A leucine on a strand of the target, a DUF1573 domain-containing protein from Cytophagales, lies at the center of the site covered by this helical, 86-residue minibinder. Near it are a threonine-bearing loop and several lysines. All structures and outcomes here come from computation, and none has been confirmed by experiment.

Target sequence: MMLFVVAAFAQQQKDAAVNGPQITFEETEFNFGDIKQGEKVEHIFAFKNTGTAPLVLSNVLTTCGCTASEWPKEPLAPGKTAQIKVTFNSAGKMGVQNKVVTIVSNAVNAQEQVKMVGNIVPNNAAGR

Starting binder sequence: MSRRERRRERRRLRRELRRQARLIVEFYYEDYEDEEEAQRELLRAYLALKRYFERYGGGGRFYRAFRKNQADNPEAFRDFVERELR

The two are predicted to dock like this:
Amino acid sequence: MMLFVVAAFAQQQKDAAVNGPQITFEETEFNFGDIKQGEKVEHIFAFKNTGTAPLVLSNVLTTCGCTASEWPKEPLAPGKTAQIKVTFNSAGKMGVQNKVVTIVSNAVNAQEQVKMVGNIVPNNAAGR
Amino acid sequence: MSRRERRRERRRLRRELRRQARLIVEFYYEDYEDEEEAQRELLRAYLALKRYFERYGGGGRFYRAFRKNQADNPEAFRDFVERELR
């Protein structure tokens, strides 16, 4: 909060800080429940440009090769929606999972995150 | 700051950035218990490399090489950074 103000400029500074691209997700966490080891999970995270300028995603970061993302490369106009598809491959994984995906953009909130959470259970032949 | 001092700083920066690129490749192959810390480290490494290539040239090539890492070819990304920051 900036306390030093010419009164009109303090108001315009706050408006300018809100102006620009902004990314807003409908949901930021998807729980895939229990899956058997080796299964893959896909989920689509929908988002909207809730700002006033074109939104450009520059990258989507994951912390393992088990997680892949498909995301739009084109600028997204104010008020428009788009999707990021996240795929998680549970091969070689076990137990509780928390996979975070960081969306890097030109938005004022430049490093938003979404996550996939769930649990990987053994892939037993008898289902025990 | 002198020209010699700037060159020494840039060499140290490039050495650190090569280390960061190796870390990004390790994230492709590793599984981490503390996912949030791993994401912070990945983001820090990515942003450092991004800032470097945008400032000193090669930003477009960096973005293409990084996408190959995230898609399934982390060795190509490592090789790119090692060449560019030699």

That leucine is target L61, and the binder meets it with L42, L43 and Y46 of helix 2 and F66 of helix 3. Binder Q39 hydrogen-bonds to target T102 and to the backbone of target L61 and V100. Every swap is in the binder, and each step is built on and compared with the best design so far.

## Step 1: E30Q/D31S/Y46F

With E30Q/D31S/Y46F, the modelled interface deteriorates sharply. In the binder's first loop, E30 only grazes target T63, but D31 forms salt bridges with target K93 and K99. Y46 hydrogen-bonds to target N59 and rests on target L61 and V104. Serine lacks the charge and phenylalanine the hydroxyl, so either loss could matter. The variant has no reliable pose to separate them.

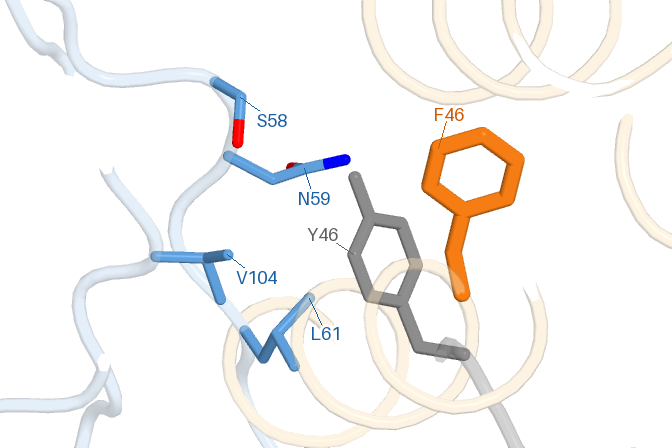
Y46F laid onto the earlier pose beside target S58, N59, L61 and V104, with the old side chain gray, the new one orange and target residues blue. Each close-up shows one of several predicted models, with close polar atoms joined by dashes; the text follows the consensus of the predictions, so the two can differ.

## Step 2: F27R

F27R is predicted to be deleterious. The ring of F27, in helix 1, lies against target T63, and with arginine the model cannot place the binder confidently. A flexible, charged side chain is probably a poor substitute for that nonpolar contact.

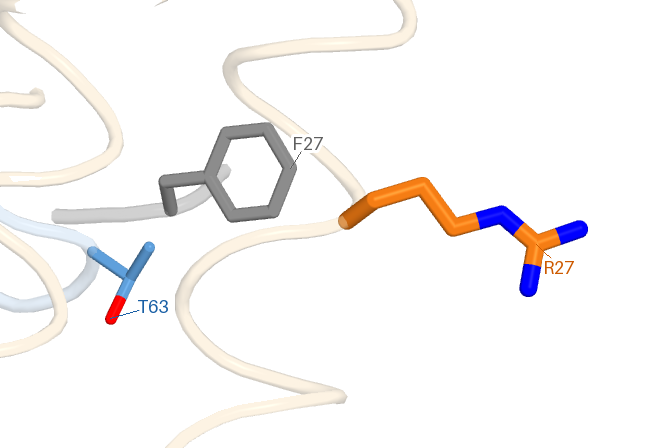
F27R overlaid on the earlier pose, next to target T63.

## Step 3: Y28I/E36T/L42I

Y28I/E36T/L42I underperforms in silico. Y28 lies on target G65, E36 pairs with target K115, and L42 covers target L61, T62 and T63. Threonine cannot keep the salt bridge, and all the new residues are beta-branched, which tends to suit helices less well. The pose is uncertain, so these are only possible causes.

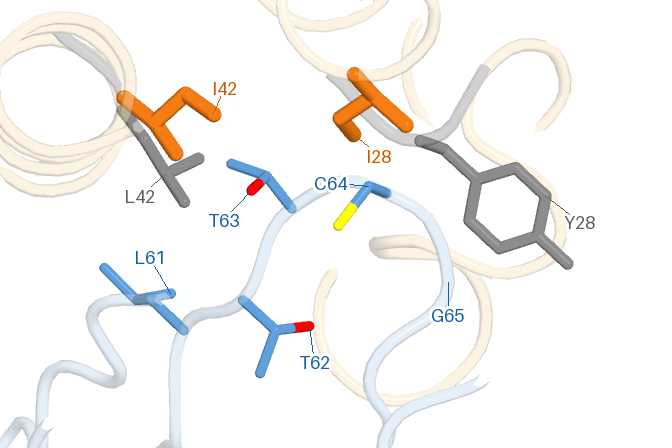
L42I and Y28I with target L61 through G65.

## Step 4: E35D/L43I/Y63R

By the model, E35D/L43I/Y63R is much less likely to bind. Binder E35, in helix 2, hydrogen-bonds to target T63 and lies along target N98, K99 and V100, a reach that the shorter aspartate may not manage. L43 contacts target L61 and Q111, while binder Y63 only brushes target S58. No dependable pose shows what the replacements do.

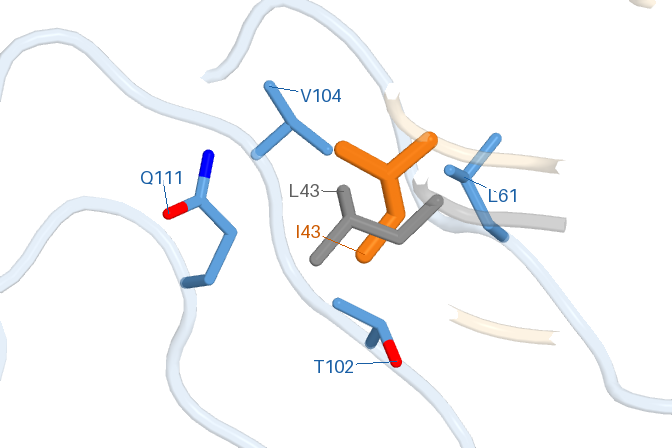
L43I among target L61, T102, V104 and Q111.

## Step 5: F27I/Y28L/G58A

The modelled interface improves greatly with F27I/Y28L/G58A, which becomes the best design so far. I27 keeps the contact with target T63 and adds a backbone-to-backbone hydrogen bond with target C64. L28 gives up the tyrosine's contact with target G65 and only skims target T62 to C64. Binder E35 gains a salt bridge with target K99, while L42 loses its packing on target T62 and T63.

Smaller side chains may let the end of helix 1 settle against the target loop. Binder position 58 makes no steady contact, though alanine could stiffen helix 3. The credit belongs to the three swaps together.

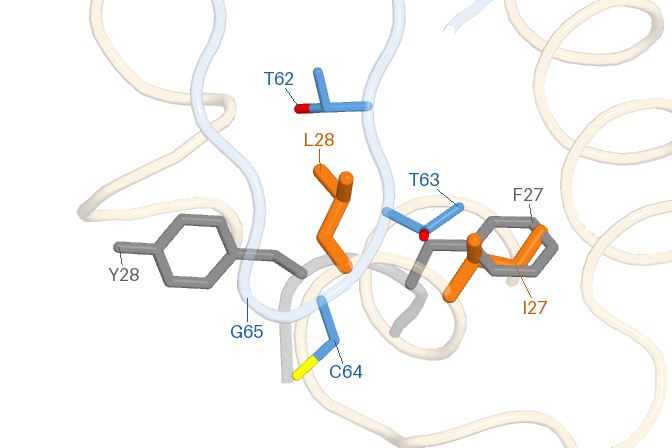
F27I and Y28L beside target T62, T63, C64 and G65.

## Step 6: D31M/L42S/Y46V

D31M/L42S/Y46V is predicted to be strongly deleterious. Methionine cannot replace the salt bridge from D31 to target K93, and valine cannot replace the hydrogen bond from Y46 to target N59. Shrinking both L42 and Y46 probably also uncovers target L61, although the model finds no convincing pose.

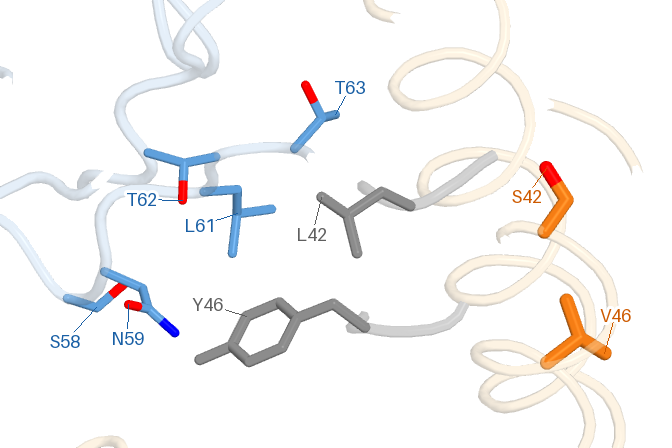
Y46V and L42S placed on the earlier pose, with target S58, N59, L61, T62 and T63.

## Step 7: E30M

E30M outperforms the best design so far in silico and is carried forward. Both glutamate and methionine make only glancing contact with target C64, so the contacts do not explain the gain. An uncharged side chain may simply sit more comfortably at this edge of the interface.

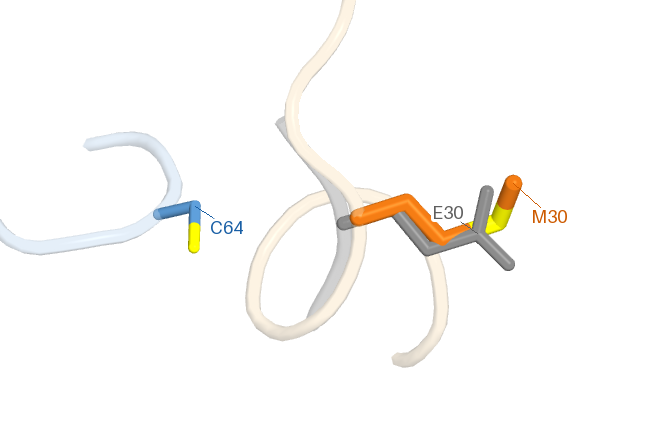
E30M near target C64.

## Step 8: E35D/G60D/E75A

E35D/G60D/E75A underperforms by a wide margin in silico and yields no trustworthy pose. Binder G60 and E75 have no steady target contact, whereas E35 now hydrogen-bonds to target T63 and the backbone of target V100, and pairs with target K99. Aspartate keeps the charge but shortens the reach. As in step 4, it is a likely cause, though the other swaps could disturb the binder's fold.

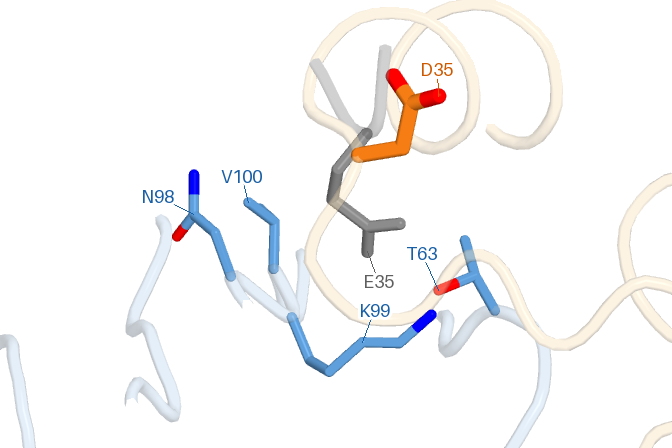
E35D superimposed on the earlier pose, with target T63, N98, K99 and V100.

## Step 9: I27F/L28Y/M30E

With I27F/L28Y/M30E, the design is far less likely to bind, by the model. These reversions replace I27, whose backbone bonds to target C64, L28, which now packs on target T63, and the peripheral M30. The pose becomes uncertain. Only G58A still separates this variant from the start, so that alanine does not appear sufficient for the earlier gain.

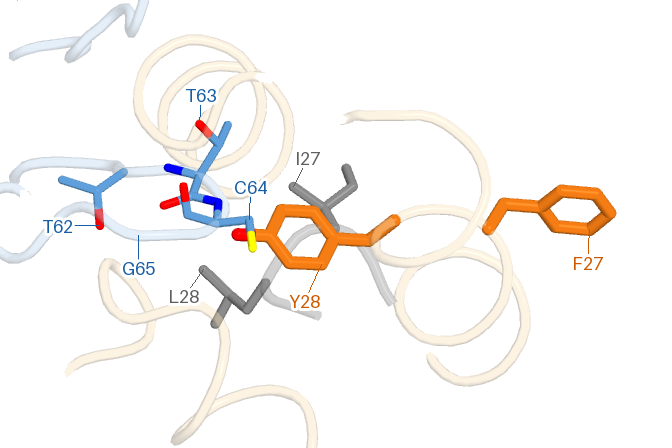
I27F and L28Y laid onto the earlier pose, beside target T62 through G65.

## Step 10: E35R/E36K/Y63E

The modelled interface deteriorates severely with E35R/E36K/Y63E. The original glutamates pair with target K99 and K115, but R35 and K36 make no steady contact, plausibly because like charges repel. Binder E63 hydrogen-bonds to target N59 where the tyrosine had packed. The binder shifts, picking up contacts with target T63 and C64, while Q39 loses its hydrogen bonds to target L61, V100 and T102.

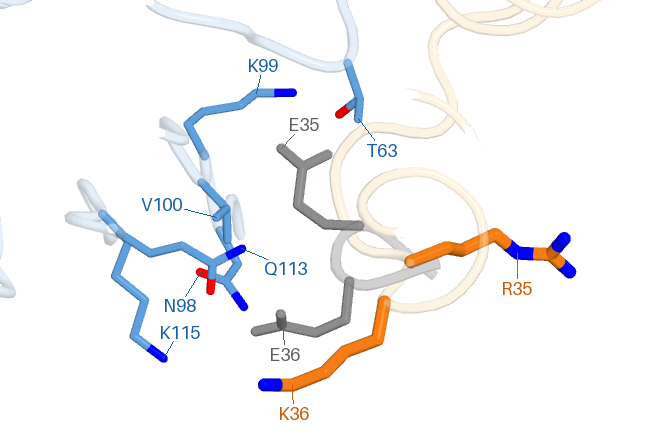
E35R and E36K with target T63, N98, K99, V100, Q113 and K115.

## Step 11: E36W

E36W is less likely to bind, according to the model. Tryptophan spreads over target V100, Q113 and K115 but cannot form the glutamate's salt bridge with that lysine. Since this is the only swap, it suggests that charge pairing is worth more here than added surface.

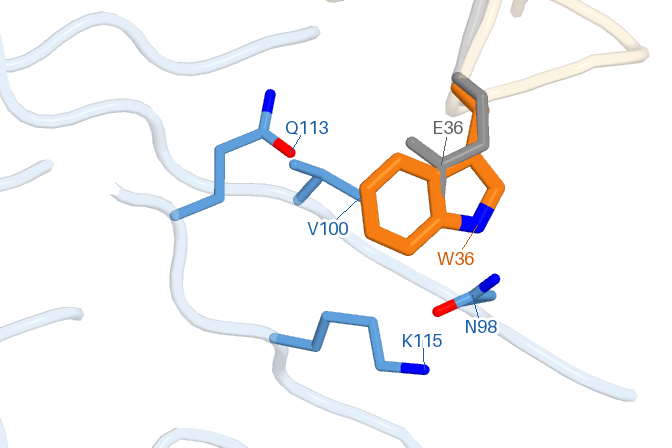
E36W facing target N98, V100, Q113 and K115.

## Step 12: Y29F/E35P/A38S

For Y29F/E35P/A38S, the predicted effect is heavily deleterious. P35 still touches target N98 and V100 but loses the glutamate's hydrogen bonds and salt bridge, and proline may distort helix 2. F29 grazes target C64 as the tyrosine did, and S38 loses the alanine's faint contact with target T63. Binder Q39 and R67 also lose their bonds to the backbone of target L61 and A68, respectively.

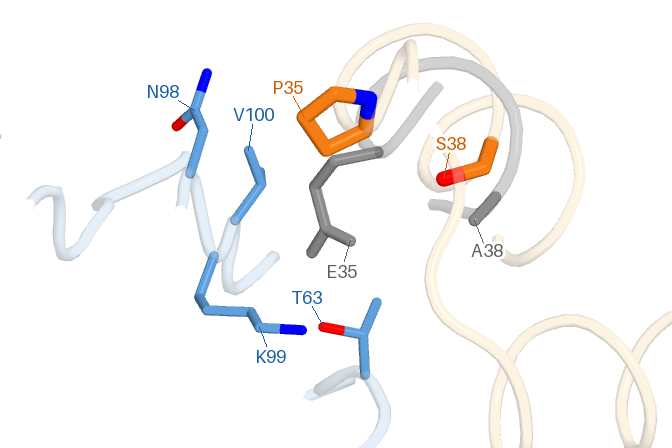
E35P and A38S near target T63, N98, K99 and V100.

## Step 13: A38Q/L43F/Y63Q

In silico, A38Q/L43F/Y63Q underperforms substantially. Q38 packs on target T63, F43 adds target V104 to the leucine's contacts, and binder Q63 trades packing on target N59 for a hydrogen bond. However, binder E35 and Q39 stop packing on target T63, and D31 loses its salt bridge with target K93. The extra bulk on helix 2 may push established contacts apart.

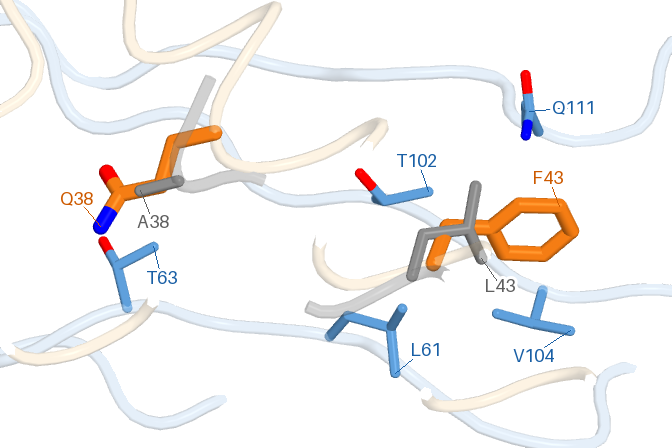
L43F and A38Q with target L61, T63, T102, V104 and Q111.

## Step 14: M30F/Y46G/L47K

M30F/Y46G/L47K makes the modelled interface deteriorate drastically, leaving no credible pose. M30 and L47 only brush target C64 and Q111, respectively, so suspicion falls mainly on Y46G. Glycine removes the side chain that meets target N59, L61 and V104, and may loosen the helix.

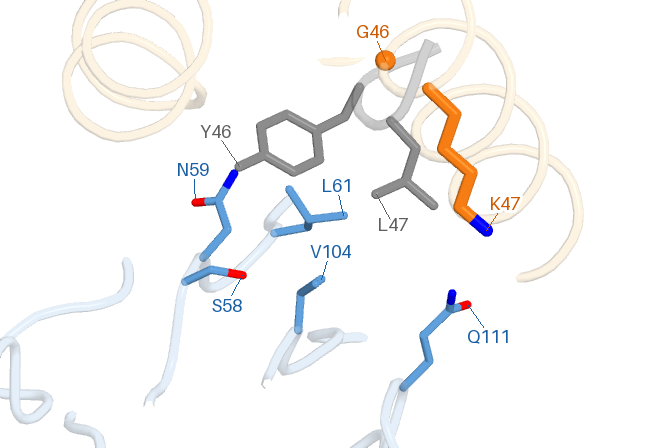
Y46G and L47K beside target S58, N59, L61, V104 and Q111.

## Step 15: E36Y/L43V/Q70S

The model rates E36Y/L43V/Q70S as less likely to bind. Y36 packs on target V100 and keeps a hydrogen bond to target K115 in place of the salt bridge. V43 touches target T102 and Q111 but no longer target L61. S70, apparently too short, loses the glutamine's hydrogen bonds to the side chain and backbone of target T62. Nearby, binder Y63 and R67 let go of target N59, and R67 of the target V60 backbone.

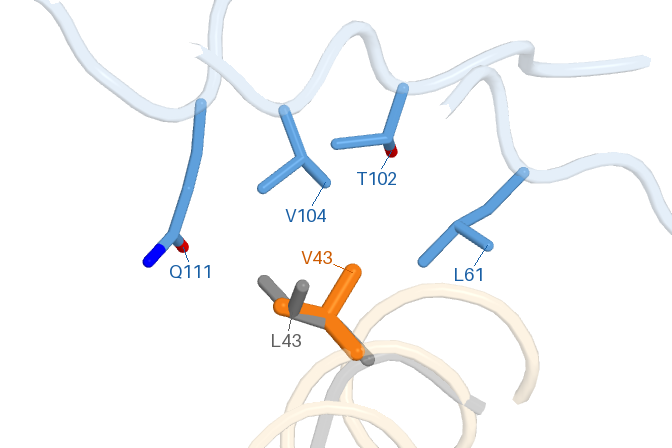
L43V among target L61, T102, V104 and Q111.

## Step 16: L28Y/E54R/A58G

L28Y/E54R/A58G is predicted to be highly deleterious. Y28 packs on target C64 instead of the leucine's partner, target T63, while binder positions 54 and 58 make no steady contact before or after. Binder Q39 loses its bond to the target L61 backbone, Y63 and R67 lose target N59, and R67 comes close to the like-charged target K73. The larger ring or a more flexible helix 3 could be responsible. Keeping I27 and M30 does not prevent the decline.

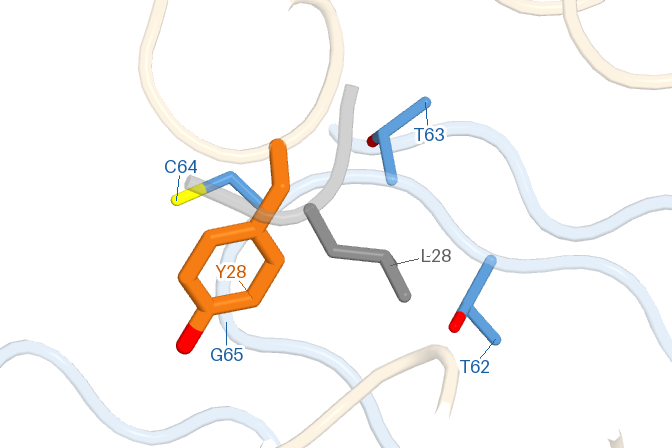
L28Y beside target T62, T63, C64 and G65.

## The resulting design

The best design overall comes from step 7 and carries F27I/Y28L/E30M/G58A. It far outperforms the start in silico, and its interface is predicted with confidence.

Final binder sequence: MSRRERRRERRRLRRELRRQARLIVEILYMDYEDEEEAQRELLRAYLALKRYFERYGAGGRFYRAFRKNQADNPEAFRDFVERELR

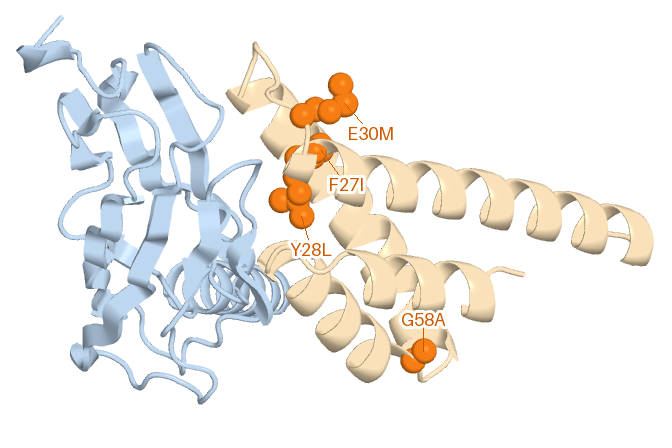
The final complex, with the target pale blue, the binder pale orange and side chains that differ from the start as orange spheres.

## What the predictions favor

The predictions favor a hydrophobic cover over target L61, formed by binder L42, L43, Y46 and F66, with the tyrosine also bonding to target N59. Long polar side chains surround it: binder Q39 reaches target T102 and the strand backbones, Q70 reaches target T62, and R67 reaches target N59 and nearby backbone.

Target K93, K99 and K115 are best met by the acidic binder residues D31, E35 and E36, with full glutamate length at position 35. Beside target T63 and C64, the model prefers aliphatic I27 and L28, in combination with A58, and methionine over glutamate at position 30.

Single swaps argue against arginine at binder position 27 and tryptophan at 36. Grouped swaps suggest, less firmly, avoiding positive charge opposite the lysines, aromatic rings at 27 and 28, added bulk at 38 and 43, and smaller side chains around target L61.